Q: The target is the core-binding domain of a Mycobacterium phage integrase: ITVEEYTKKWIAERDLAGGTKDLYSTHARKRIYPVLGDTPVAEMTPALVRAWWAGMGKQYPTARRHAYNVLRAVMNTAV

The starting design is a 93-residue minibinder: QSVLERLRSRSPFEEIKRELAAILRERGATEEEAEIIRSSDDPEEVAFTALYAAERVSGRPPDMRLTQRLAREVAALFRSDPEGAVRILARSF

Computed backbone of the complex, before any changes:
Amino acid sequence: ITVEEYTKKWIAERDLAGGTKDLYSTHARKRIYPVLGDTPVAEMTPALVRAWWAGMGKQYPTARRHAYNVLRAVMNTAV
Amino acid sequence: QSVLERLRSRSPFEEIKRELAAILRERGATEEEAEIIRSSDDPEEVAFTALYAAERVSGRPPDMRLTQRLAREVAALFRSDPEGAVRILARSF
Repeated sequence: ITVEEYTKKWIAERDLAGGTKDLYSTHARKRIYPVLGDTPVAEMTPALVRAWWAGMGKQYPTARRHAYNVLRAVMNTAV
Repeated sequence: QSVLERLRSRSPFEEIKRELAAILRERGATEEEAEIIRSSDDPEEVAFTALYAAERVSGRPPDMRLTQRLAREVAALFRSDPEGAVRILARSF
């Protein structure tokens, strides 16, 4: 299963308000899927996540933190 | 200062790291990407970060499976065949 497939399932299964799910989906679509979406969950590593984080830079720090928080929550569930 | 420190600063791996970070910064890599490249002692992390940064600044779609394979190949070459490592890295620029 890819990061994109797993993240969509994870968001859908959360007991969260629809607006919150929409925000999580937007963060993932803009900042996770273009880089990591095709990566198998089993191939994710800390070094890969650090490179992804570093490549976003500091221009949009709030969006960056939100995208990281979504990815971290998803990856913690995938173990 | 120490002989050990001076030799480390002149190793092909450390020279490649510094030059790679400088080139990528010139091309639009972030300071955080450059810091990973300069400071990491893990050759695979250095190679992966550099290859990903090169793809990103060039506007190419990322291919993380290929990038991981190339990073492993470059990492294996950094100390034994630095010319080979540079040739693989340069293809991404």

Where do they meet?

A: All structures and binding effects here are predicted, not measured. The site is largely helical. Binder Phe48 and Tyr52 cover a nonpolar patch formed by target Val35, Leu48 and Ala51. Around it, binder Glu32, Glu45 and Arg65 form salt bridges with target Arg64, Arg50 and Glu43, respectively, while binder Thr30, Arg56 and Gln68 hydrogen-bond to the target's backbone.

Q: With that binder as the baseline, what do p.Ile36Lys and p.Glu45Arg do together?

A: They are predicted to destabilize the complex greatly. In the baseline, both residues contact target Arg50, and Glu45 also touches target Ala47. The mutant has no reliable placement, plausibly because two positive side chains now face an arginine.

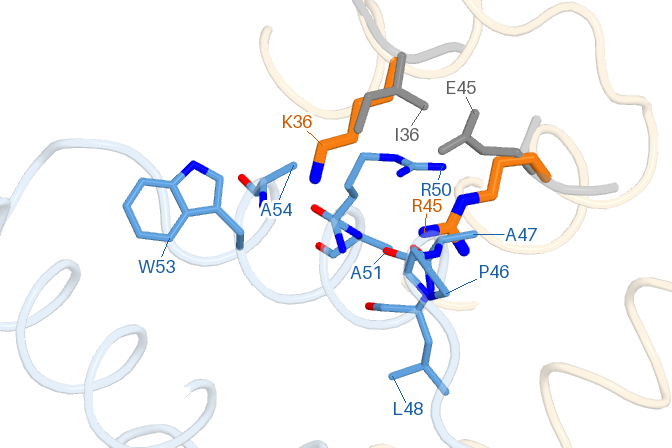
Binder mutations p.Ile36Lys and p.Glu45Arg are overlaid on the baseline pose near target Ala47 and Arg50, with old side chains gray, new ones orange and target residues blue. The close-ups each come from a single predicted structure, whose polar contacts are dashed; the discussion ignores those that don't recur across predictions.

Q: What about p.Arg10Val?

A: Predicted stability is essentially unchanged, and the baseline stays. Neither side chain makes lasting contact with the target from this loop.

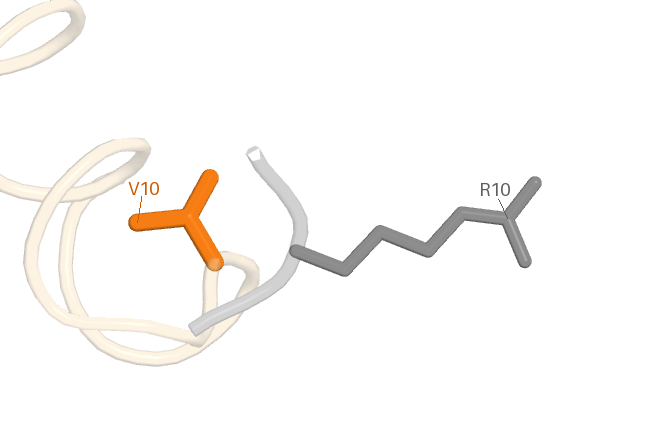
The p.Arg10Val site is shown with no target residue close enough to draw.

Q: And p.Glu32Ile with p.Phe48Ser?

A: Strong destabilization is predicted, with no dependable binding geometry. Isoleucine cannot keep the salt bridge to target Arg64, and serine offers little to cover target Leu48 and Ala51. Either loss could be responsible.

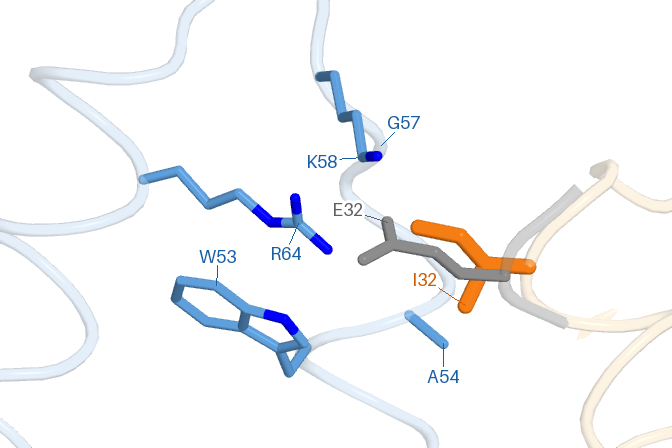
Mutation p.Glu32Ile is overlaid on the baseline pose beside target Ala54, Lys58 and Arg64.

Q: How does p.Ile36Leu fare with p.Tyr52Asn?

A: This mutant is predicted to destabilize the complex severely, and its position on the target is uncertain. Baseline Ile36 rests against target Arg50, and Tyr52 against target Val35 and Ala51. Trading a ring for a small polar amide seems the harsher change, but the two are not separated.

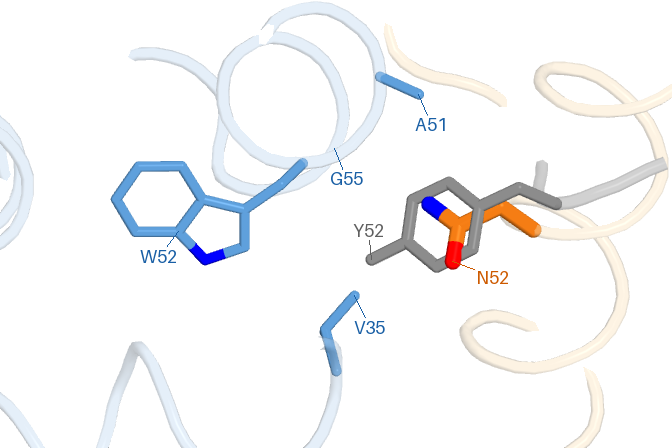
Mutation p.Tyr52Asn appears with target Val35, Ala51 and Trp52.

Q: What happens with p.Tyr52Ile and p.Arg56Gln?

A: The prediction is a large destabilization. No trustworthy arrangement emerges. Isoleucine stays nonpolar but lacks tyrosine's reach, and glutamine may be too short to keep arginine's hydrogen bond to the backbone of target Gly55.

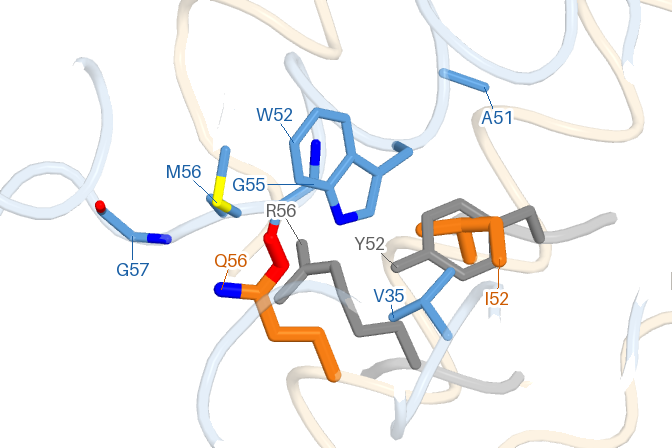
Mutations p.Tyr52Ile and p.Arg56Gln are shown with target Val35, Ala51 and Gly55.

Q: What of p.Ile36Val plus p.Phe48Leu?

A: The pair is predicted to destabilize the complex. Binder Val36 still touches target Arg50, and the new leucine keeps target Leu48 and Ala51 while adding Ala47. Binder Glu32 even gains a salt bridge to target Lys58, so the contacts do not explain the decline.

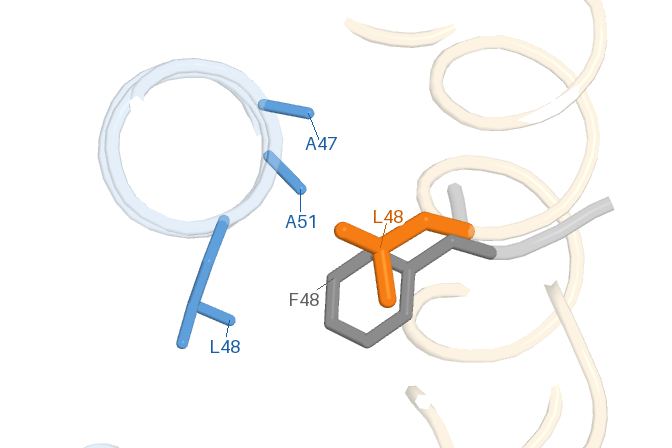
Mutation p.Phe48Leu is drawn beside target Ala47, Leu48 and Ala51.

Q: What does p.Arg65Trp do?

A: It is predicted to destabilize the complex sharply, leaving the binding mode unresolved. Binder Arg65 lies against target Pro40 and pairs with target Glu43. Tryptophan removes the charge, and its rigid bulk may also fit poorly.

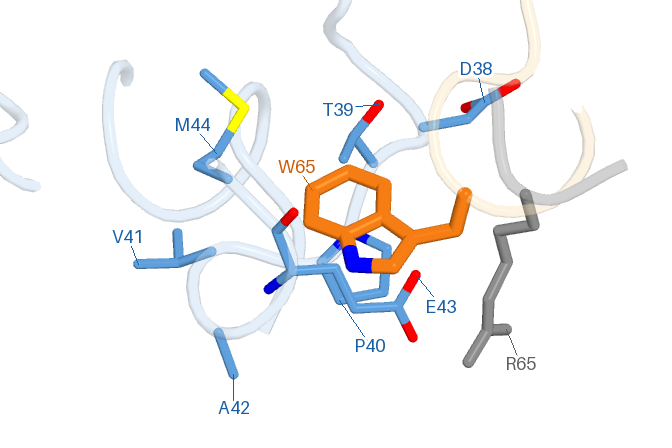
Mutation p.Arg65Trp is overlaid on the baseline pose near target Pro40 and Glu43.

Q: And p.Pro62Leu?

A: A much less stable complex is predicted. This loop proline only grazes target Pro34 and Val35, and the mutant cannot be placed reliably, so contacts explain little. Proline's constrained backbone may help shape the loop.

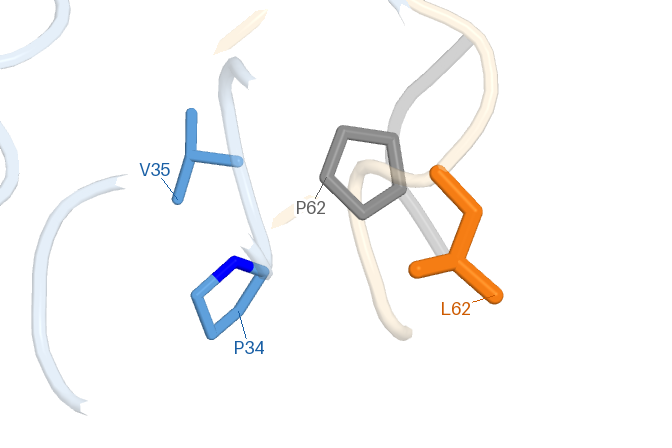
Mutation p.Pro62Leu appears with target Pro34 and Val35.

Q: How about p.Phe48Tyr?

A: The added hydroxyl is predicted to destabilize the complex greatly. Phenylalanine sits against target Leu48 and Ala51, where a polar group might be buried without a partner. There is no credible mutant pose to confirm that.

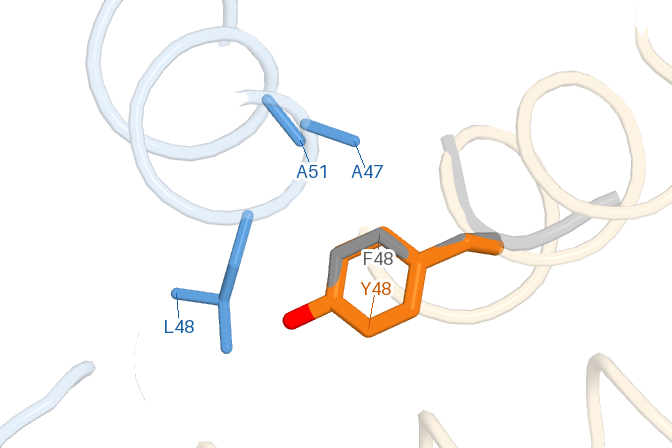
Mutation p.Phe48Tyr is overlaid on the baseline pose beside target Ala47, Leu48 and Ala51.

Q: What follows from p.Gln68Leu?

A: Severe destabilization is expected, with no settled docking. Binder Gln68 hydrogen-bonds to the backbone of target Glu43, which a leucine side chain cannot do. That may be part of the cost.

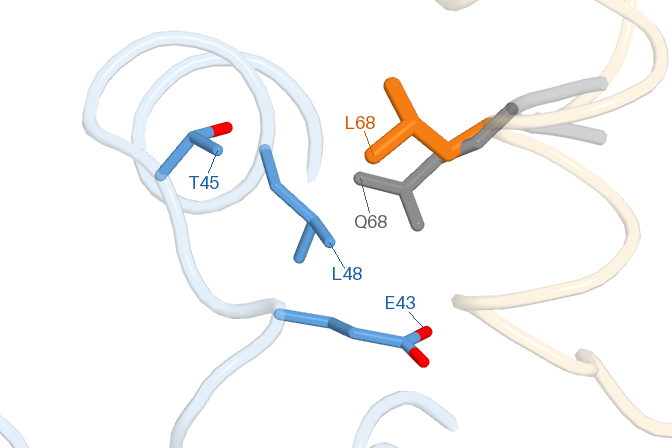
Mutation p.Gln68Leu is overlaid on the baseline pose near target Glu43, Thr45 and Leu48.

Q: And p.Gln68Phe?

A: It too is predicted to destabilize the complex strongly, and its placement is equally unclear. A larger nonpolar surface apparently cannot replace glutamine's combination of shape and polarity.

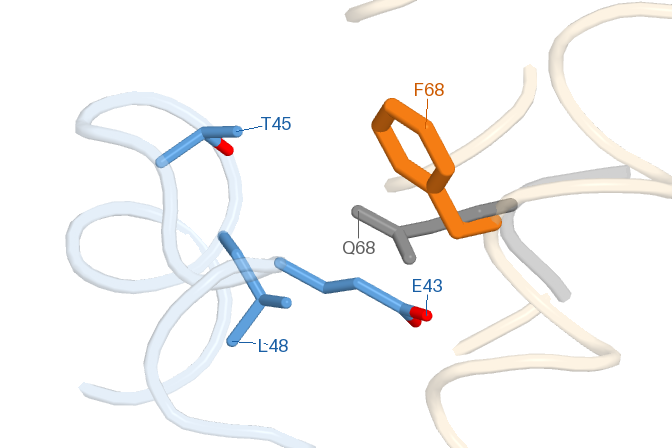
Mutation p.Gln68Phe is overlaid on the baseline pose with target Glu43, Thr45 and Leu48.

Q: What does p.Asp63Asn do?

A: It is predicted to stabilize the complex, and this mutant becomes the baseline. Neither loop residue touches the target steadily, so contacts give no explanation. Removing a negative charge might alter the loop's conformation or longer-range electrostatics.

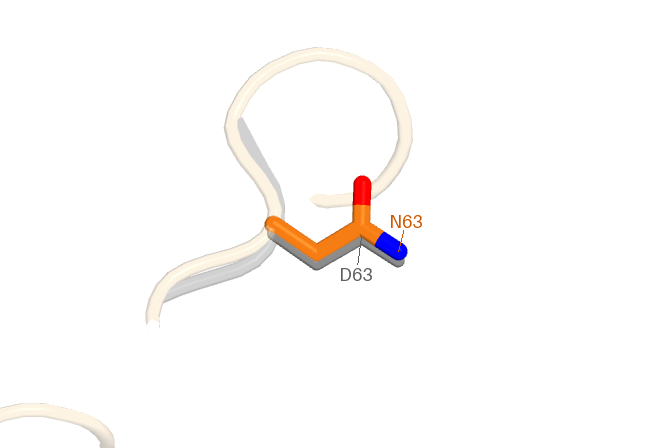
The p.Asp63Asn site is shown with no target residue within drawing range.

Q: On that baseline, what about p.Thr30Gly with p.Met64Ser?

A: Together they are predicted to destabilize the complex greatly. Glycine loses threonine's hydrogen bond to the backbone of target Ala54 and its contact with Gly55. Serine exchanges methionine's packing against target Leu36 and Leu48 for a hydrogen bond to the backbone of Val35.

Other contacts shift too: binder Phe48 moves from target Ala51 to Ala47, and binder Gln68 gains a hydrogen bond to target Thr39. The gains apparently fail to offset the losses.

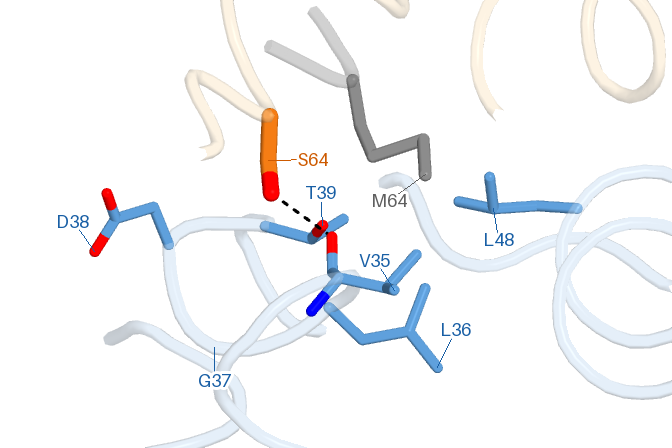
Mutation p.Met64Ser appears among target Val35, Leu36 and Leu48.

Q: How do p.Glu33Thr and p.Phe48Glu fare?

A: A large destabilization is predicted, without a well-defined bound arrangement. Baseline Glu33 lies against target Ala54 and Gly55, and Phe48 against target Leu48 and Ala51. Putting a charge on that nonpolar patch is probably costly, though threonine may contribute.

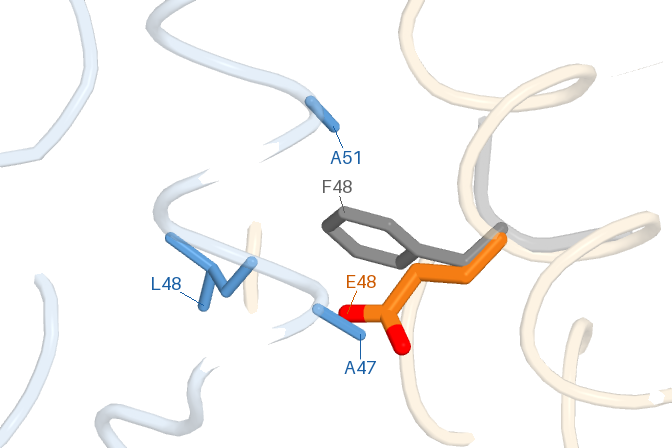
Mutation p.Phe48Glu is overlaid on the baseline pose near target Ala47, Leu48 and Ala51.

Q: And p.Asp41Ser with p.Gln68Arg?

A: They are predicted to destabilize the complex severely. Binder position 41 has no persistent target contact either way. Arginine keeps the hydrogen bond to the backbone of target Glu43, but leans on that residue, whereas this baseline's glutamine touches target Leu48. Keeping the bond is not enough in this pair.

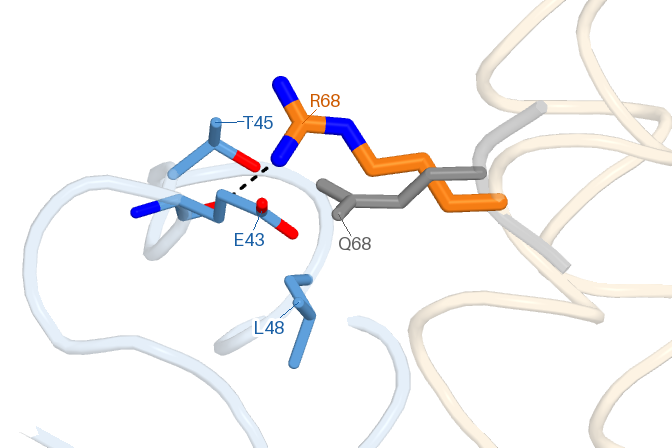
Mutation p.Gln68Arg is drawn with target Glu43, Thr45 and Leu48.

Q: What comes of p.Glu32Asp plus p.Phe93Leu?

A: Stabilization is predicted, and both join the baseline. The shorter aspartate keeps target Ala54 and the bridge to Arg64, adds contact with Trp53, and turns the Lys58 contact into a salt bridge. Binder position 93 has no steady target contact before or after, so aspartate is the likelier contributor, though it is not tested alone.

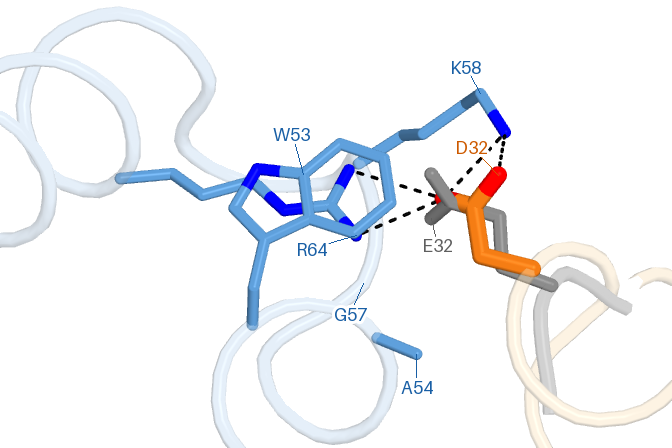
Mutation p.Glu32Asp is shown with target Trp53, Ala54, Lys58 and Arg64.

Q: What about p.Phe48Ile with p.Ala76Arg?

A: This combination is predicted to stabilize the complex and is carried forward. Isoleucine keeps target Leu48 and trades Ala51 for Ala47, while neither residue at binder position 76 engages the target steadily. Binder Arg65 shifts its packing from target Glu43 to Thr39 but keeps its salt bridge. Isoleucine's branched shape may suit the patch, although either mutation could supply the gain.

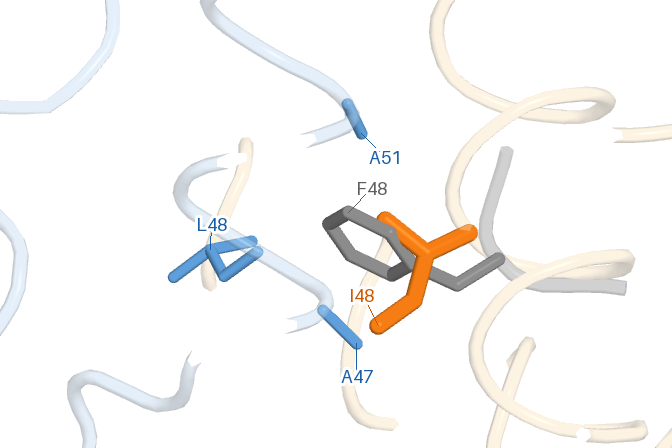
Mutation p.Phe48Ile appears beside target Ala47, Leu48 and Ala51.

Q: Which design is best overall?

A: The one carrying p.Glu32Asp, p.Phe48Ile, p.Asp63Asn, p.Ala76Arg and p.Phe93Leu. Its interface is modelled with confidence, and its complex is predicted to be far more stable than the starting one. Its sequence is: QSVLERLRSRSPFEEIKRELAAILRERGATEDEAEIIRSSDDPEEVAITALYAAERVSGRPPNMRLTQRLAREVARLFRSDPEGAVRILARSL

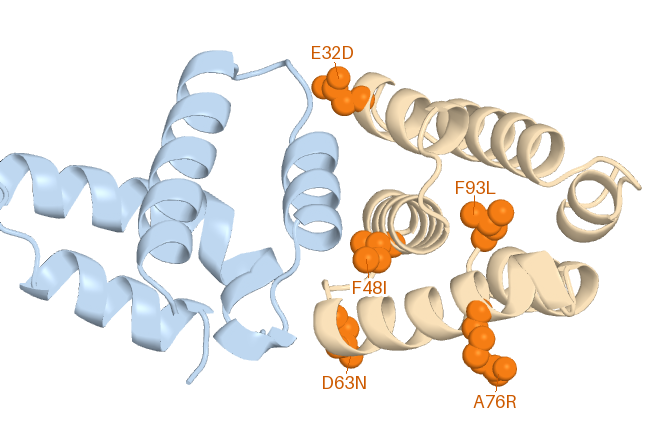
The whole final complex shows the target in pale blue and the binder in pale orange, with side chains changed from the start as orange spheres.

Q: What does this target want from a binder?

A: The predictions favor a nonpolar center, with binder Ile48, Tyr52 and Met64 covering target Val35, Leu36, Ala47, Leu48 and Ala51. Around it they favor complementary charges: binder Asp32 facing target Lys58 and Arg64, binder Glu45 facing target Arg50, and binder Arg65 facing target Glu43. Binder Thr30 and Gln68 supply hydrogen bonds to the target's backbone, and the preferred binder loop has Pro62 followed by neutral Asn63.

Single mutations argue against tyrosine at binder position 48, leucine at 62, tryptophan at 65, and leucine or phenylalanine at 68. Paired mutations suggest, less directly, avoiding positive charge opposite target Arg50 and small polar or charged side chains over the nonpolar patch.